# Mutating a minibinder against a bacterial UBP-type domain

The surface covered on this target, a bacterial UBP-type domain-containing protein, combines histidine-bearing loops with strands that display tryptophans and an arginine. The binder is a helical miniprotein of 85 residues. None of these designs has been made or assayed, and all structures and outcomes are computed.

Target sequence: MSSCEHIERVAKADRKPVQPSGPGCKECLEMGSTWVHLRLCLECGHVGCCDHSPNRHATAHFRQTGHPVIKSYEPGETWAWCYVDQVAARSIPALPDETPTQHYTPP

Starting binder: DIEDLKIMVDQSGNKNIGKNVAKKLGLKTYKEFFSSEEILIKAAILIKEELKKAIKEDKNLSPEEKKQYQKAVNRLDEILKEILQ

Backbone model:
Amino acid sequence: MSSCEHIERVAKADRKPVQPSGPGCKECLEMGSTWVHLRLCLECGHVGCCDHSPNRHATAHFRQTGHPVIKSYEPGETWAWCYVDQVAARSIPALPDETPTQHYTPP
Amino acid sequence: DIEDLKIMVDQSGNKNIGKNVAKKLGLKTYKEFFSSEEILIKAAILIKEELKKAIKEDKNLSPEEKKQYQKAVNRLDEILKEILQ
Repeated sequence: MSSCEHIERVAKADRKPVQPSGPGCKECLEMGSTWVHLRLCLECGHVGCCDHSPNRHATAHFRQTGHPVIKSYEPGETWAWCYVDQVAARSIPALPDETPTQHYTPP
Repeated sequence: DIEDLKIMVDQSGNKNIGKNVAKKLGLKTYKEFFSSEEILIKAAILIKEELKKAIKEDKNLSPEEKKQYQKAVNRLDEILKEILQ
């Protein structure tokens, strides 16, 4: 199990919750595009589309902000990913609003 | 372990790599990579090879992108060695 200081920070039970930007990829909703899977930035709450999506907005958000850690924003998934260290945590503490109860699809 | 591999397959590929790997496996989309442990392992091996090829050959990769791809290759290799031993 690899040690990553960025993931260790978000694995703490007392971390401040982020507020998701919305029920879909923020940029895709603004431009009228589609996504495959959603990721939630644990620094600021940006919801972006994964790299299998046409636009890859979650990775673009990392490139623009340096915010290192996302979690899956898909129902039933609890894993986190650190872009800086390219490592995953299988589970992080679930905070309110950080795990959707339904699949969000592009409108 | 296999759960770590699922996350790596989800996060290490992209649309282009996923399409190439799906073609090599006779599958339609990357979502089918998760349909069984056998398929997942085969997909992870091919993603690792696609990433290595991109590092050598893709002229559009920035130095930062190559570094990230190399970290992903190393992590995939570690997980696969654990599973296949």

Initially, binder helix 1 lies across target Arg39, Trp79, Trp81 and Arg90. The following loop and helices 2 and 3 meet the region around target His37 and His52. Each trial mutates the parent sequence, meaning the best design so far.

## Trial 1: p.Gly18Ser

Relative to the parent sequence, p.Gly18Ser makes a better predicted binder and is carried forward. Both residues only graze target His52, but binder Asp10 gains hydrogen bonds to target His37 and Arg39, while binder Asn14 and Lys71 each lose a contact. Replacing flexible glycine may steady helix 2.

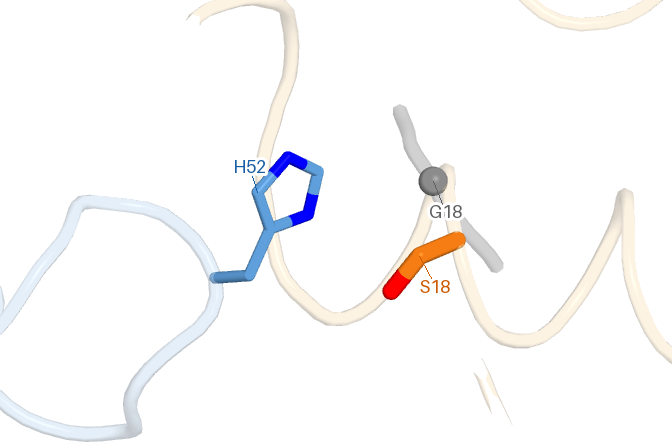
The p.Gly18Ser site beside target His52, with the old residue gray, the new one orange and the target blue. Dashes in these pictures mark polar contacts in a single prediction; a bond that most other predictions lack is treated as absent in the text.

## Trial 2: p.Ser12Phe

With p.Ser12Phe, modelled association seems to deteriorate sharply. Binder Ser12, in the loop after helix 1, makes a backbone hydrogen bond to target His52, whereas the variant cannot be placed reliably. The loop may lack room for an aromatic ring.

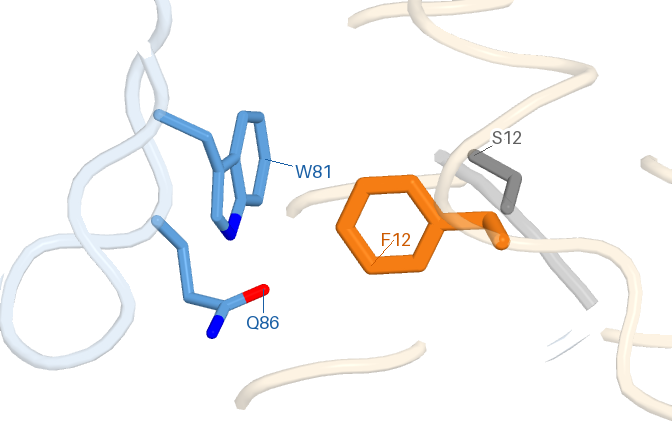
The p.Ser12Phe site with target Trp81 and Gln86.

## Trial 3: p.Glu3Val

As a variant of the parent sequence, p.Glu3Val is predicted to be about equally effective and is not kept. In helix 1, glutamate rests against target Arg90, which valine scarcely reaches. That contact appears dispensable.

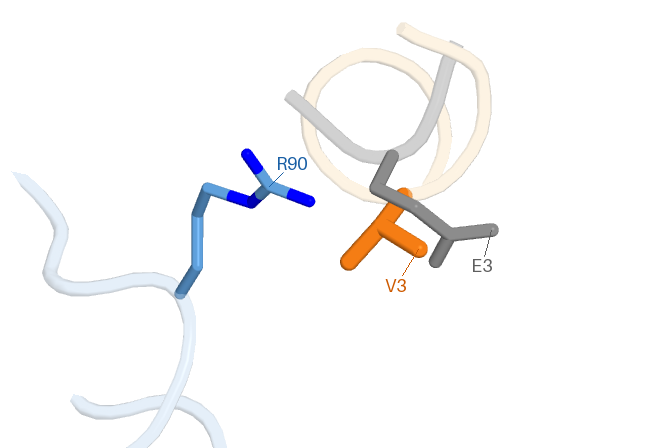
The p.Glu3Val site with target Arg90.

## Trial 4: p.Lys31Glu

With p.Lys31Glu in place, the target is predicted to be engaged better, and the mutation is kept. This helix 3 position trades contact with target Val36 for packing and a hydrogen bond with target His37. A carboxylate can accept a hydrogen bond from histidine, which plausibly explains the gain. Binder Lys15, Ser18 and Tyr30 also gain packing contacts.

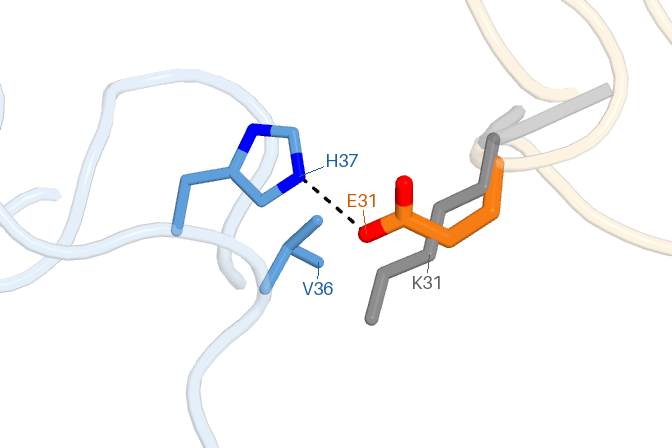
The p.Lys31Glu site with target Val36 and His37.

## Trial 5: p.Gln11Val

The p.Gln11Val variant is expected to bind on par with the parent sequence, which stays unchanged. In helix 1, glutamine hydrogen-bonds to target Arg39 and lies against Trp81. Valine gives up the bond but contacts both target Trp79 and Trp81, so nonpolar packing may compensate.

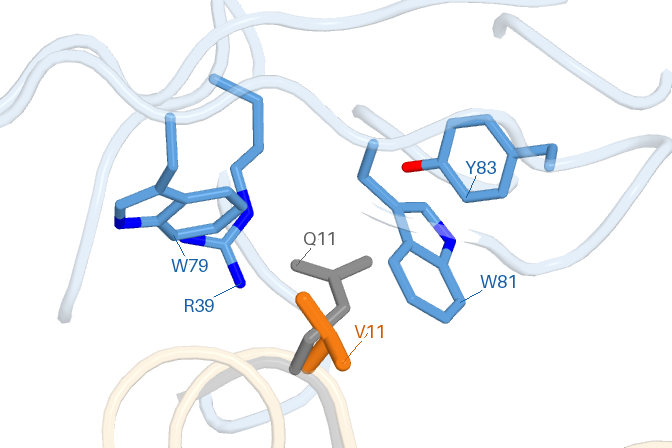
The p.Gln11Val site with target Arg39, Trp79, Trp81 and Tyr83.

## Trial 6: p.Lys15Leu

Relative to the parent sequence, p.Lys15Leu makes a far poorer predicted binder. The helix 2 lysine sits against target Pro54, but with leucine no dependable binding arrangement emerges. Although proline offers a nonpolar surface, this position may need a polar side chain.

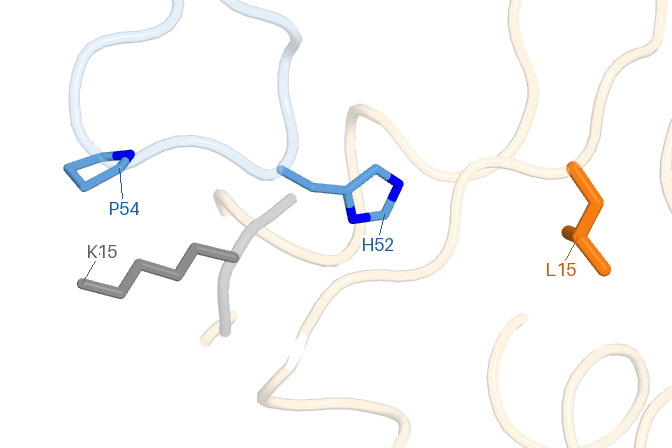
The p.Lys15Leu variant laid onto the earlier pose, with target His52 and Pro54.

## Trial 7: p.Asn14Arg

With p.Asn14Arg, computed association seems to weaken. This loop position exchanges a backbone hydrogen bond to target His52 for a hydrogen bond to target Gln86. Despite gains elsewhere, binder Val9 and Asp10 lose hydrogen bonds too, suggesting that the long arginine shifts the binder's seating.

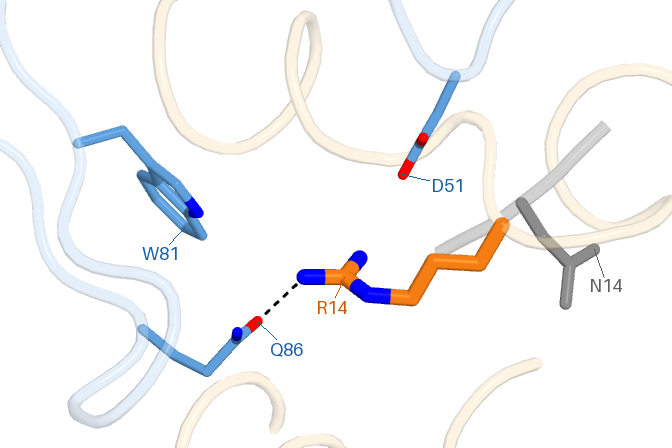
The p.Asn14Arg site with target Asp51, Trp81 and Gln86, the old binder laid onto the new pose.

## Trial 8: p.Lys15Phe

As a variant of the parent sequence, p.Lys15Phe is a much weaker binder in the prediction. Lysine's contact with target Pro54 gives way to an uncertain placement of the whole binder. Like leucine, phenylalanine removes a charge and adds hydrophobic surface, which this site seems to disfavor.

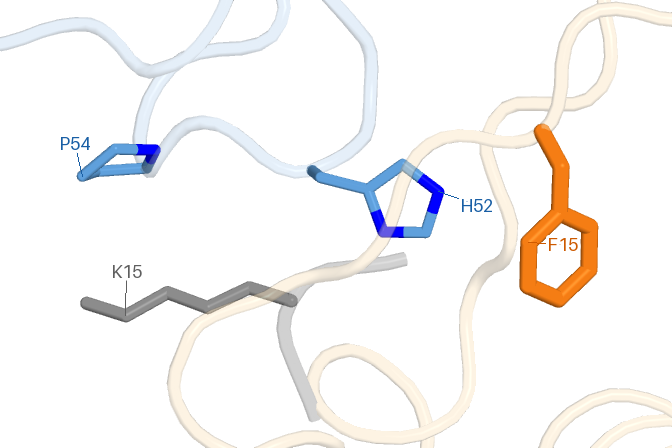
The p.Lys15Phe variant laid onto the earlier pose, with target His52 and Pro54.

## Trial 9: p.Ile7Val, p.Gln11Tyr and p.Tyr30Phe

With p.Ile7Val, p.Gln11Tyr and p.Tyr30Phe in place, predicted engagement is far worse. In the parent sequence, Ile7 contacts target Trp79, Gln11 bonds to target Arg39, and Tyr30 bonds to target His52. The mutations shorten the first, enlarge the second and remove the third's hydroxyl. No convincing complex results, and the blame cannot be apportioned.

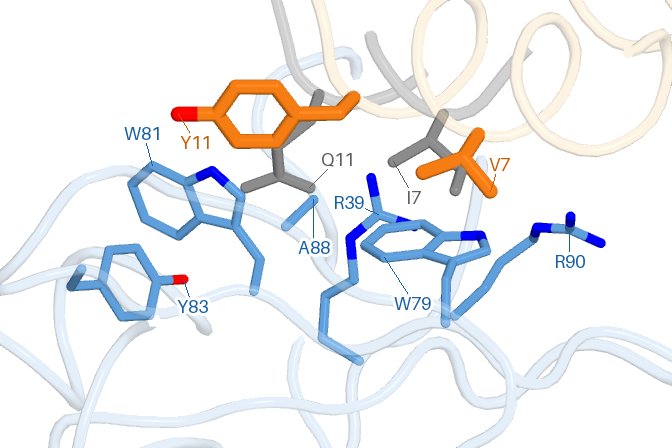
The p.Gln11Tyr and p.Ile7Val sites with target residues including Arg39, Trp79, Trp81 and Arg90.

## Trial 10: p.Lys15Glu, p.Glu38Lys and p.Asp77Glu

The variant carrying p.Lys15Glu, p.Glu38Lys and p.Asp77Glu is expected to bind much more strongly, and all three are carried forward. Binder Glu15 lies against target Pro54, just as lysine does. Binder positions 38 and 77, in helices 4 and 5, make no persistent target contact before or after. The contacts do not explain the gain, and no single mutation can take the credit.

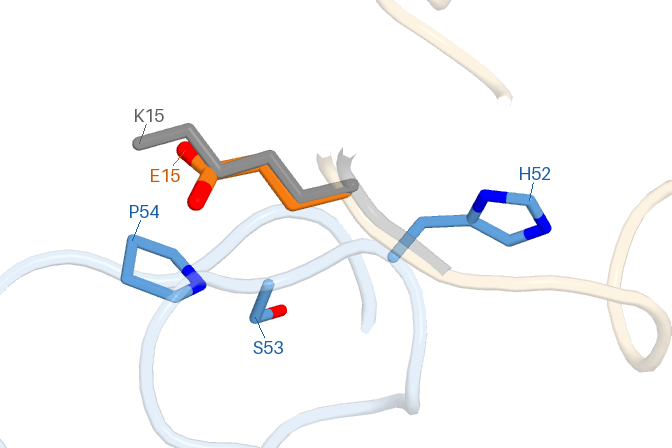
The p.Lys15Glu site with target His52, Ser53 and Pro54.

## Trial 11: p.Asn14Pro

Relative to the new parent sequence, p.Asn14Pro makes a far poorer modelled binder. Proline loses the backbone hydrogen bond to target His52 and only brushes target Asp51 and Arg56. Neighboring bonds to His52 rearrange, and binder Asp10 loses hydrogen bonds to target His37 and Arg39. Proline is rigid and lacks an amide hydrogen, so it probably reshapes the loop.

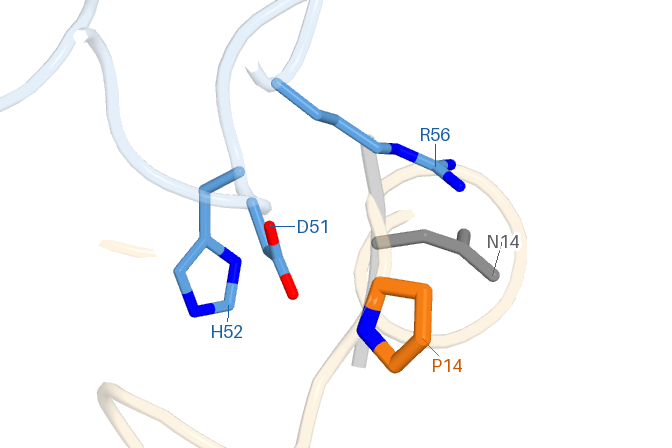
The p.Asn14Pro site with target Asp51, His52 and Arg56.

## Trial 12: p.Gly13Ser

With p.Gly13Ser, predicted association seems to deteriorate greatly. Either loop residue merely skims target Asp51 and His52, yet binder Val9 loses its bond to His52, and binder Asp10 swaps hydrogen bonds with target His37 and Arg39 for one with His52. Glycine may permit a backbone turn that serine strains.

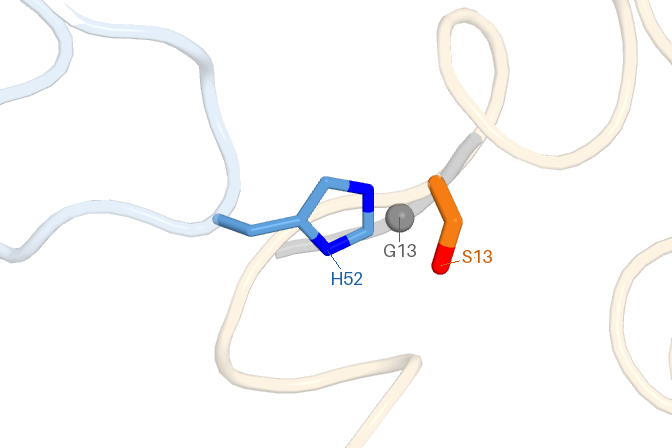
The p.Gly13Ser site with target His52.

## Trial 13: p.Gln11Asp

As a variant of the parent sequence, p.Gln11Asp is computed to be a far weaker binder. Glutamine bonds to target Arg39 while resting on Trp79 and Trp81, but the variant finds no reliable fit. Aspartate might seem a natural partner for arginine, yet a short, charged side chain is probably costly to bury against tryptophans.

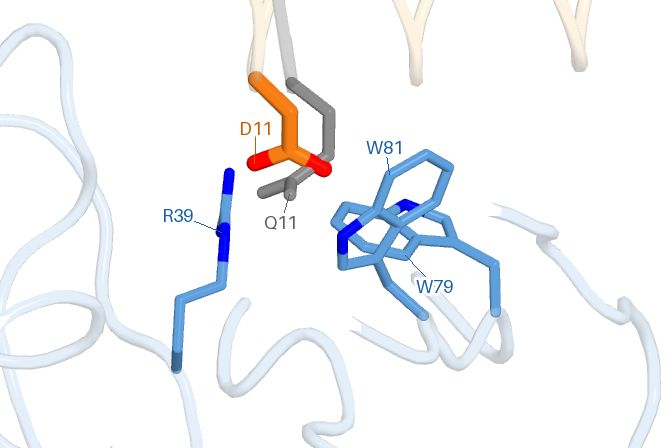
The p.Gln11Asp site with target Arg39, Trp79 and Trp81.

## Trial 14: p.Asp1Asn, p.Gln11Asn and p.Glu15Ile

With p.Asp1Asn, p.Gln11Asn and p.Glu15Ile in place, modelled engagement is much worse. The mutations remove a charge paired with target Arg90, shorten the amide reaching target Arg39, and put a hydrophobic residue at the position facing target Pro54. The resulting complex is too uncertain to read, and any of them could contribute.

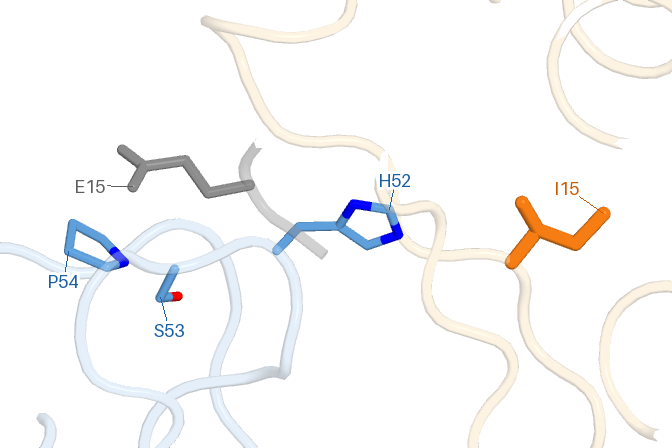
The p.Glu15Ile site with target His52, Ser53 and Pro54, the variant laid onto the earlier pose.

## Trial 15: p.Asn14Glu

The p.Asn14Glu variant is expected to show far weaker binding than the parent sequence. Glutamate leans on target Arg56, and the position's backbone hydrogen bond to target His52 disappears. New contacts from binder Glu15 to target Asp51 and His52 apparently cannot compensate.

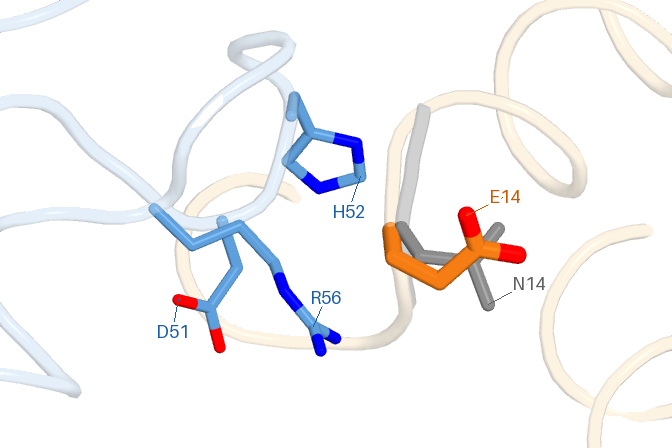
The p.Asn14Glu site with target Asp51, His52 and Arg56.

## Trial 16: p.Asp10Asn, p.Asn14Ser and p.Phe34Leu

Relative to the parent sequence, p.Asp10Asn, p.Asn14Ser and p.Phe34Leu together make a much poorer predicted binder. Binder position 10 keeps its backbone bond to target Arg39 but loses the salt bridge there and its hold on target His37. Binder Ser14 lacks the backbone bond to target His52, and binder Leu34 loses phenylalanine's faint contact with His37. The lost polar interactions are a plausible cause, though no mutation is isolated.

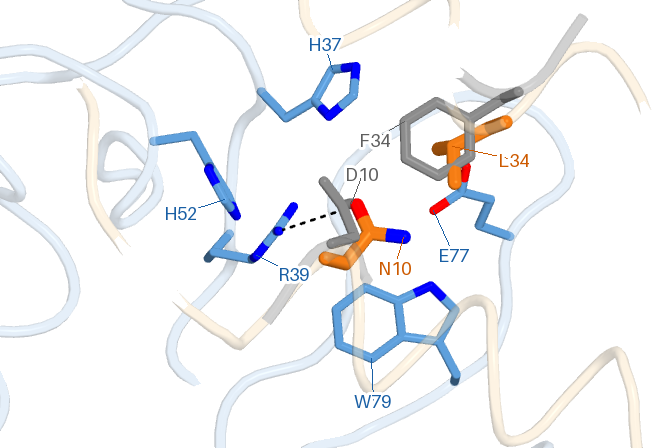
The p.Asp10Asn and p.Phe34Leu sites with target His37, Arg39, His52, Glu77 and Trp79.

## The resulting design

The best design comes from trial 10 and carries p.Lys15Glu, p.Gly18Ser, p.Lys31Glu, p.Glu38Lys and p.Asp77Glu. It is predicted to bind far better than the starting binder, through a confidently modelled interface.

Final binder: DIEDLKIMVDQSGNENISKNVAKKLGLKTYEEFFSSEKILIKAAILIKEELKKAIKEDKNLSPEEKKQYQKAVNRLEEILKEILQ

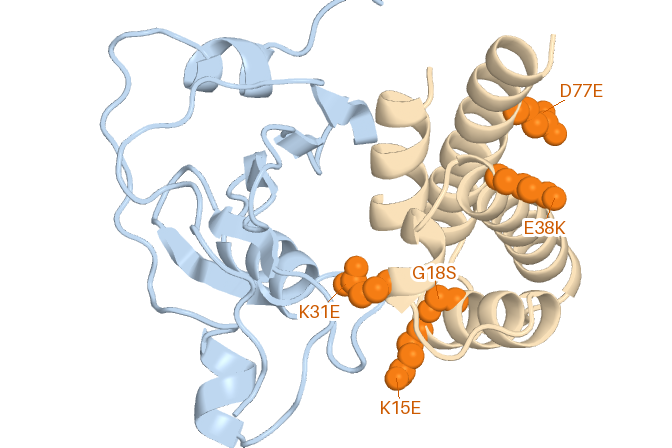
The final complex, with the target pale blue, the binder pale orange and side chains that differ from the start as orange spheres.

## What this target wants from a binder

The predictions favor acidic partners for the target's arginines and His37. Binder Asp1 and Asp4 pair with target Arg90, binder Asp10 engages target Arg39 and His37, and binder Glu31 also bonds to His37. Binder Ile7, Met8 and Gln11 cover target Trp79 and Trp81. Valine serves about equally at binder positions 3 and 11, but aspartate at 11 is strongly disfavored.

Around target His52, the predictions favor Ser18 over glycine and an unchanged binder loop of Ser12, Gly13 and Asn14, with binder Tyr30 packed alongside. Every variant altering that loop fares worse, even when it gains other contacts. At binder position 15, the predictions favor a charged side chain, glutamate in the best design, and argue against hydrophobic replacements.